The target is Ferredoxin-2 from unclassified Bacillota.

Target sequence: MILAGDPEAPVLVRREWCKGCGICIAMCPKKVLEAEPDGKALVARPEDCIKCEMCEIMCPDFAVRVVAKKAAAPAQGREAVHDGK

Starting antibody Fv, numbered sequentially along each chain: VH: DVQLQESGPSLVKPSQTLSLTCSVTGDSVSRNFWSWIRKFPGNRLEYMGYVLHRGRTYYNPSLKSRISITRDTSKNQYYLDLNSVTTEDTATYYCANGLLGYWGQGTLVTVSA VL: DIVLTQSPATLSVTPGNSVSLSCRASQSVDIMLHWYQQKSHESPRLLIKFADQLESGIPSRFSGSGSGTDFTLSINSVETEDFGMYFCQQMYKSPWTFGGGTKLEIK

Backbone model:
């Protein structure tokens, strides 16, 4: 378990890329991520992360990264083609 | 107070393209992710796919290249196109957002000659 | 694809009694399992997300439990408005799949 703000934390957010869409917060079953006042994601409870990778997979801006990966692949693993095909 | 409403034809002939519109009020299609789900006769539900802001999509592999989900942020709508339909595509089609907390009322589409 | 098997297919209950509905996954879905209710002529309604988190506006008589492959939706003191279909759904592995449903009906 890695504490918040530590470069070894299991989830990292690149604030300059984050657009505050809220997807990663909504998809996290353990409320690891919270919205800051500007809407951007904050890693609030890194110790509760189950490393499911859903926040990384679904982030449309590639701002969220799970760095302590689980052994098994996450449920949603493929990014679709941009034009919808 | 988010509301979604499906619209489109109720009857489509085999080999044609099924095209549906989801109109959204109370939220913006440029936020969150936006889904299409269908319910076949016999109560079987299938998750068809979603579209994110910036237009990124995910499609159920069972639908392969037949499916297209797009959006129009100026109209606050998103769309389903399903090509080359057969009678097996007869279902009630729903639009929904996020963790599927808000659903449209559903629209029955019958594929019949 | 991950198959979700719901049992029983139909559950008859007298209002006021409590029931439990089962959802079993063909492989682990961790806690990425959600429950929906669908009454006749209505759209599905999200009840429980992430196995055990009650959705805002859902009565507290509904609860969820489980992780991995075995999940339960419990309804304490069933009310007449609770009759209808119940579906589980996994969002762990693509494609996201639903269970076949359990019909809750009046005894």
């Amino acid at each position: 378990m890695i504490l918040a703000g530590d470069p070894e934390a299991p989830v990292l957010v690149r604030r300059e890329w984050c657009k505050g869409c809220g997807i990663c917060i909504a998809m996290c079953p353990k409320k690891v991520l919270e919205a800051e006042p500007d809407g951007k994601a904050l890693v609030a409870r890194p110790e509760d992360c189950i490393k499911c990778e859903m926040c990384e997979i679904m982030c449309p801006d590639f701002a969220v990264r799970v760095v302590a990966k689980k052994a098994a692949a996450p449920a949603q693993g493929r990014e679709a083609v941009h034009d919808g095909k | 107070d988010v509301q979604l409403q499906e619209s489109g034809p109720s009857l489509v002939k085999p080999s044609q393209t099924l095209s549906l519109t989801c109109s959204v009020t109370g939220d913006s299609v440029s936020r969150n992710f936006w889904s299409w789900i269908r319910k076949f006769p016999g109560n079987r539900l299938e998750y068809m796919g979603y579209v994110l802001h910036r237009g990124r999509t995910y499609y159920n592999p069972s639908l392969k290249s037949r499916i297209s989900i797009t959006r129009d942020t100026s109209k606050n709508q998103y769309y389903l196109d399903l090509n080359s339909v057969t009678t097996e595509d007869t279902a009630t089609y729903y639009c929904a957002n996020g963790l599927l907390g808000y659903w449209g009322q559903g629209t029955l589409v019958t594929v019949s000659a | 694809d991950i198959v979700l098997t719901q049992s029983p297919a139909t559950l008859s209950v007298t209002p006021g009694n409590s029931v439990s509905l089962s959802c079993r996954a063909s492989q682990s879905v961790d806690i990425m399992l959600h429950w929906y209710q669908q009454k006749s002529h209505e759209s599905p309604r999200l009840l429980i997300k992430f196995a055990d988190q009650l959705e805002s506006g859902i009565p507290s008589r509904f609860s969820g439990s489980g992780s991995g492959t075995d999940f339960t939706l419990s309804i304490n003191s069933v009310e007449t408005e609770d009759f209808g279909m119940y579906f589980c759904q996994q969002m762990y592995k693509s494609p996201w799949t639903f269970g076949g449903g359990t019909k809750l009906e009046i005894k």

All structures and effects on binding here are computed rather than measured, with each verdict reflecting how a predicted interface scores.

## Candidate 1

Heavy-chain N32G + F33L with light-chain F50W gives a poorer predicted binder than the start, which remains the working design. Heavy-chain F33 spans target I23, M27 and M58, whereas leucine reaches only M58. Light-chain F50 covers target M27, C28 and P29, but the larger tryptophan keeps only P29. The pose shifts, and heavy-chain H53 loses its hydrogen bond to target D61. Reduced hydrophobic coverage is a likely cost.

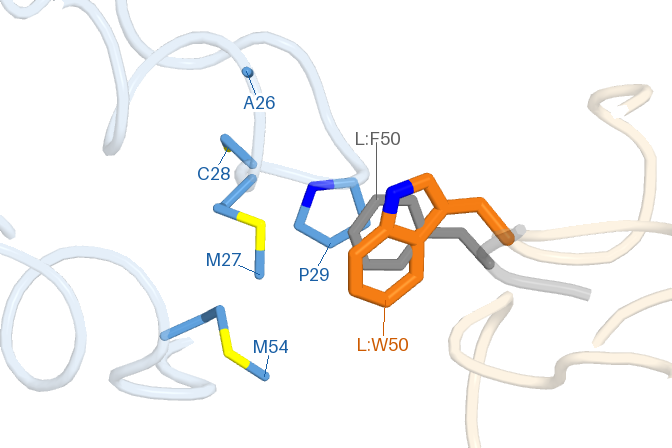
Light-chain F50W near target M27, C28 and P29, with the old side chain gray, the new one orange and the target blue. Here and below, any dashes link polar atoms that lie close in one sampled model; the description keeps to bonds found in a majority of the models.

## Candidate 2

With light-chain I31T + F50I, the modelled interface deteriorates sharply. Both original side chains rest against target P29, and smaller replacements may leave that proline poorly enclosed. The variant cannot be placed reliably, so its contacts are unknown.

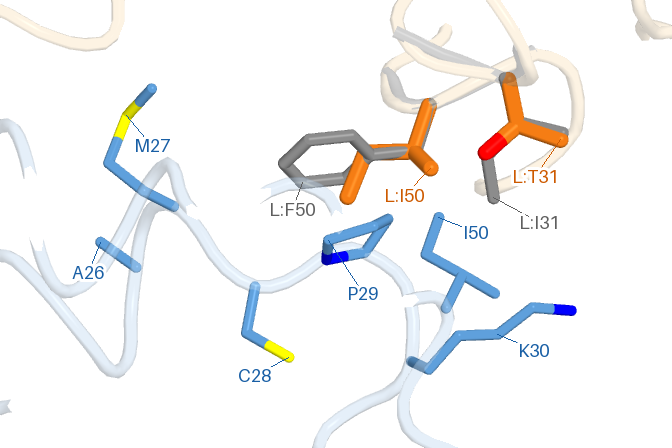
Light-chain I31T + F50I, overlaid on the earlier pose beside target M27, P29 and K30.

## Candidate 3

Heavy-chain L99E with light-chain I31E + S94D leaves predicted affinity about unchanged and is not kept. Light-chain E31 trades nonpolar contact with target P29 and K30 for a salt bridge to K30. Heavy-chain position 99 loses target M27, which light-chain M91 picks up as the pose shifts. These gains and losses may cancel.

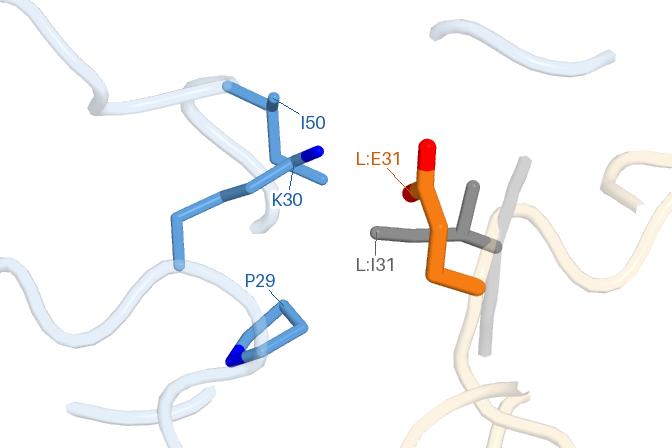
Light-chain I31E beside target P29, K30 and I50.

## Candidate 4

Heavy-chain Y50I + L52W with light-chain D30S is inferior by the score. The edits remove the heavy-chain Y50 ring from target M58 and the light-chain carboxylate that pairs with target K70. Either loss could matter, but the new pose is too uncertain to interpret.

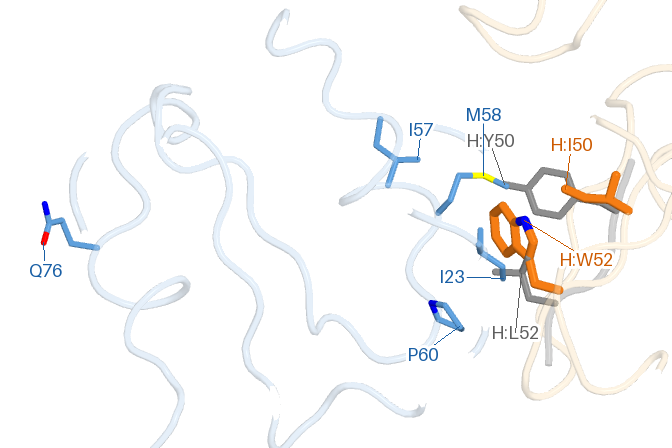
Heavy-chain Y50I + L52W near target I23, M58 and P60.

## Candidate 5

Combining heavy-chain L52V + Y59H with light-chain M32A is expected to reduce affinity. Light-chain M32 lies against target P29, which alanine may be too short to reach, while the two original heavy-chain residues make little or no contact. No dependable pose emerges to test that explanation.

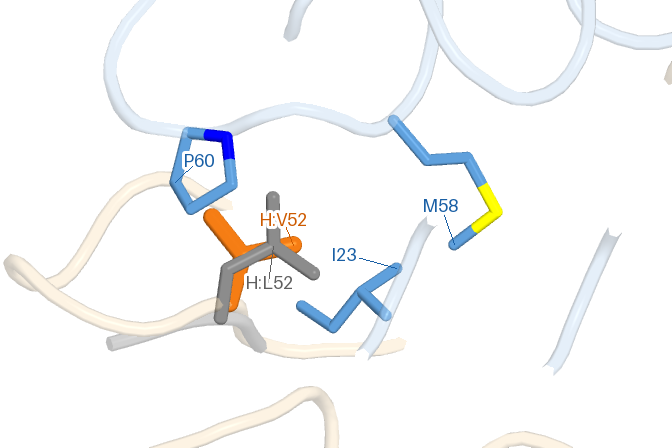
Heavy-chain L52V, overlaid on the earlier pose near target I23, M58 and P60.

## Candidate 6

Heavy-chain T57D with light-chain I31V is superior by the score and becomes the working design. The shorter valine keeps target P29 but releases K30, and the aspartate gives up a glancing contact with target G84. The pose shifts, and these local changes do not explain the gain.

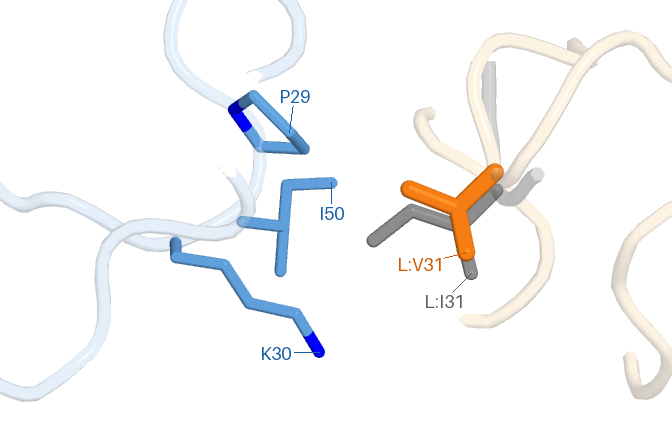
Light-chain I31V beside target P29, K30 and I50.

## Candidate 7

Heavy-chain H53S with light-chain V31I + Q53E + K93N yields a poorer predicted binder. Histidine touches target C21 and P60 and hydrogen-bonds to D61, while serine retains only P60. Light-chain position 53 exchanges a hydrogen bond to the target P29 backbone for a salt bridge with target K31, and light-chain M32 loses target M54. The new charge pair apparently cannot repay these losses.

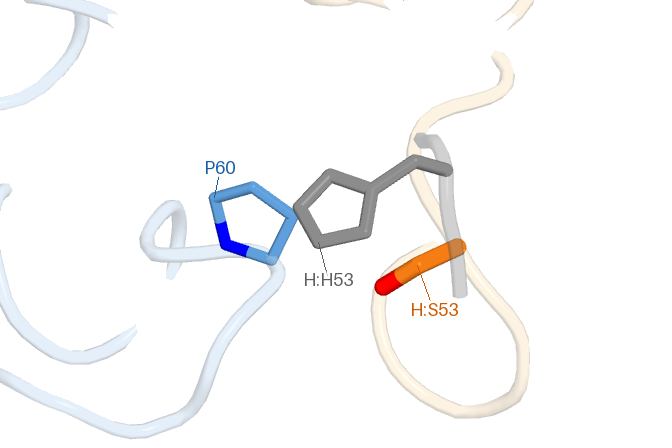
Heavy-chain H53S at target P60, with the old binder overlaid on the new pose.

## Candidate 8

Heavy-chain F33M + L52F is far inferior by the score. Flexible methionine may substitute poorly for the flat ring lying across target I23, M27 and M58, and extra bulk beside target P60 may add strain. Without a trustworthy pose, both ideas remain tentative.

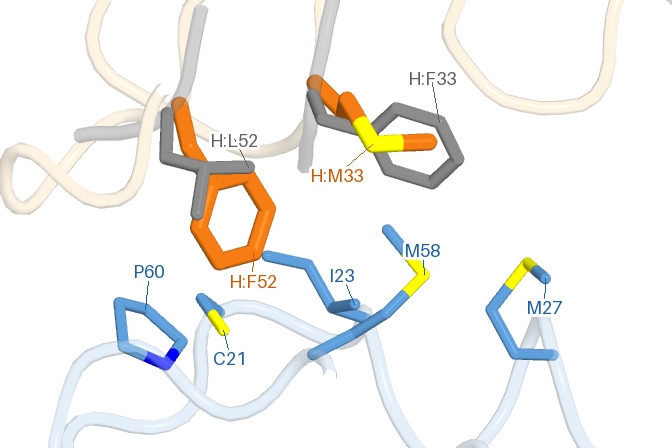
Heavy-chain F33M + L52F, overlaid on the earlier pose near target I23, M27, M58 and P60.

## Candidate 9

Light-chain D30W + M32F is expected to enhance affinity, and both edits carry forward. In the working design, aspartate only grazes target I50; tryptophan spreads across I50, K51 and C52. Phenylalanine keeps methionine's contacts with target P29 and M54 and adds M27 and C52. The broad rings probably bury enough nonpolar surface to outweigh heavy-chain L99 losing target M27.

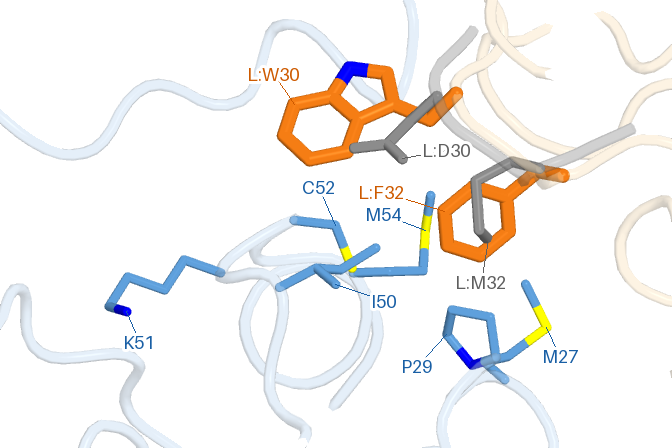
Light-chain D30W + M32F against target P29, I50, K51, C52 and M54.

## Candidate 10

With heavy-chain R31K + N32F + L99I and light-chain M91N, the modelled interface improves, giving a new working design. Heavy-chain F32 preserves the backbone-to-backbone hydrogen bond with target C21, and its ring adds contact with target G22, I23 and A26. Heavy-chain K31 leans on target C21 in place of arginine's hydrogen bond to the G20 backbone. The other two new residues touch only lightly, so the ring is a plausible contributor, though its effect is not isolated.

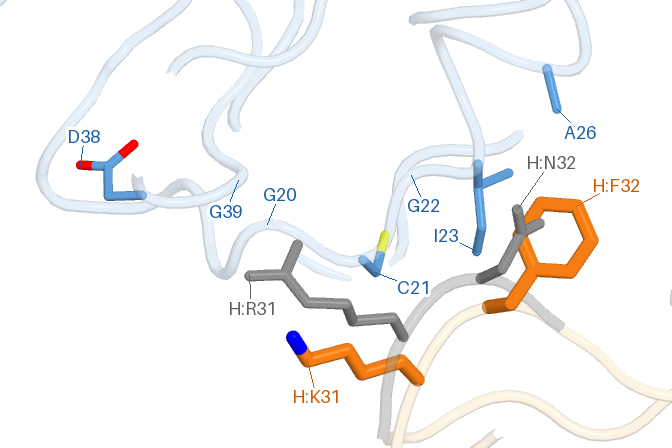
Heavy-chain R31K + N32F beside target G20, C21, G22, I23 and A26.

## Candidate 11

Heavy-chain F33I + Y58R with light-chain F50L makes a much poorer predicted binder. Isoleucine keeps target I23 but loses M27 and M58, while leucine loses target C28. The backbone hydrogen bond between heavy-chain F32 and target C21 also disappears. Both aliphatic replacements are hydrophobic, which suggests that these sites also depend on ring shape.

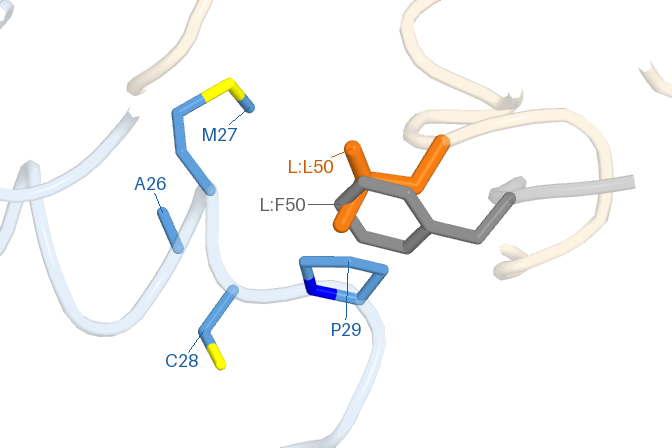
Light-chain F50L near target A26, M27, C28 and P29.

## Candidate 12

Predicted affinity falls with heavy-chain L52F + R54M. Phenylalanine extends contact from target P60 to I23 and M58, but neutral methionine cannot keep arginine's salt bridge with target D61. Nearby, heavy-chain F32 loses its hydrogen bond to target C21, and heavy-chain F33 loses target M27. Added contact at one position may come at its neighbours' expense.

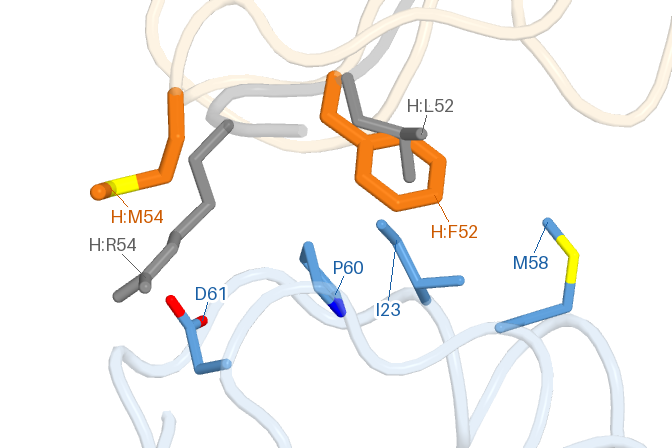
Heavy-chain L52F + R54M near target I23, M58, P60 and D61.

## Candidate 13

The modelled interface deteriorates greatly with heavy-chain Y50H and light-chain S28T + F32L. Histidine only brushes target M58, where tyrosine sits closely, and leucine holds target C52 and M54 but loses P29. Light-chain position 28 makes no lasting contact either way, so thinner coverage at the two aromatic sites is the likelier cause.

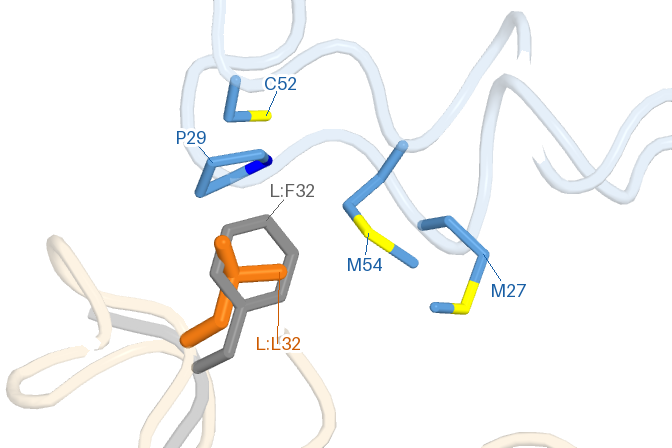
Light-chain F32L among target M27, P29, C52 and M54.

## Candidate 14

Heavy-chain L52T + G101N with light-chain Y92F gives a better predicted binder and becomes the working design. Tyrosine only skims target M54, whereas phenylalanine settles against it, perhaps because no hydroxyl needs accommodating. Heavy-chain T52 maintains contact with target P60, and heavy-chain N101 has no stable target partner. The edits' separate contributions are unknown.

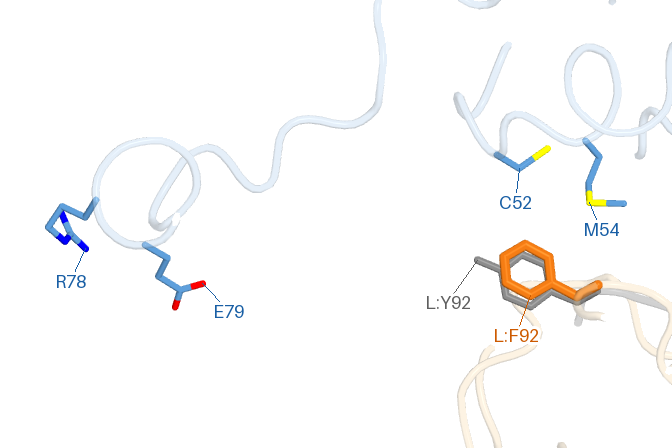
Light-chain Y92F beside target C52 and M54.

## Candidate 15

Heavy-chain Y50D with light-chain W30L + N91T + W96L is expected to reduce affinity. Heavy-chain position 50 loses target M58, and light-chain position 96 loses both M27 and M58. In the shifted pose, light-chain L30 retains only a faint touch on target C52. Removing these large rings probably uncovers hydrophobic target surface.

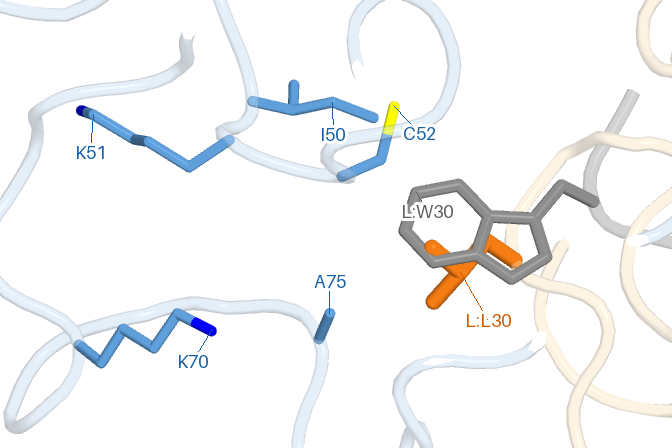
Light-chain W30L near target I50, K51 and C52.

## Candidate 16

Heavy-chain F32H + F33W is inferior by the score. Histidine adds a hydrogen bond to the target C21 backbone but gives up G22, I23 and A26. Tryptophan gains target A26 and loses M58. As the pose moves, heavy-chain R56 leaves target F62 and light-chain W96 leaves target M27. Aromatic character alone seems insufficient, with size and polarity also mattering.

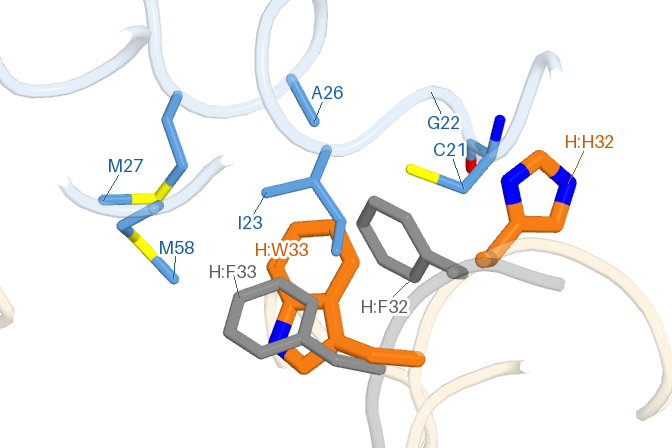
Heavy-chain F32H + F33W near target C21, I23, A26, M27 and M58.

## What the target wants

Candidate 14 is the best design overall, far superior to the start by the score, with a confidently predicted interface. It carries the edits of candidates 6, 9, 10 and 14.

Final sequence: VH: DVQLQESGPSLVKPSQTLSLTCSVTGDSVSKFFWSWIRKFPGNRLEYMGYVTHRGRDYYNPSLKSRISITRDTSKNQYYLDLNSVTTEDTATYYCANGILNYWGQGTLVTVSA VL: DIVLTQSPATLSVTPGNSVSLSCRASQSVWVFLHWYQQKSHESPRLLIKFADQLESGIPSRFSGSGSGTDFTLSINSVETEDFGMYFCQQNFKSPWTFGGGTKLEIK

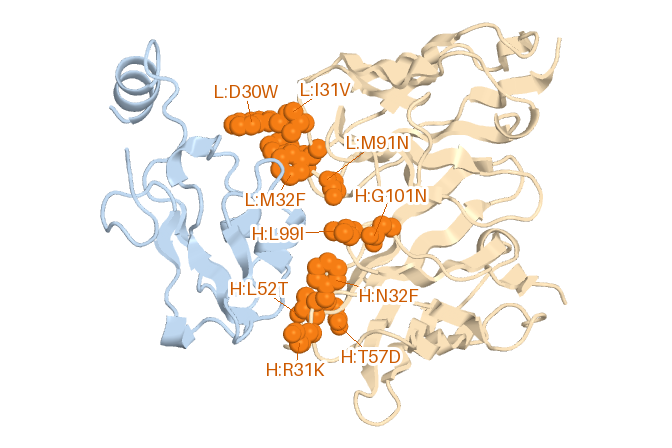
The final complex, with the target pale blue, the binder pale orange and side chains that differ from the start as orange spheres.

The predictions favor well-fitted aromatic rings over the target's hydrophobic helices and adjoining loops. Heavy-chain F33 and Y50 and light-chain W96 together cover target I23, M27 and M58, and heavy-chain F32 extends that coverage to G22 and A26. Light-chain V31, F32 and F50 surround target P29, light-chain F32 and F92 meet target M54, and light-chain W30 covers the target loop from I50 to C52.

The favored polar contacts run from heavy-chain H53 and positively charged R54 to target D61, from the heavy-chain F32 backbone to target C21, and from light-chain Q53 to the target P29 backbone.

Because the edits come in groups, preferences at single positions are inferences. Still, every candidate replacing heavy-chain F33, heavy-chain Y50 or light-chain F50 fares worse, as does every one placing a bulky ring at heavy-chain position 52. The predictions favor keeping the established rings and the partners of target D61, and avoiding trades of broad nonpolar contact for an isolated hydrogen bond or charge pair.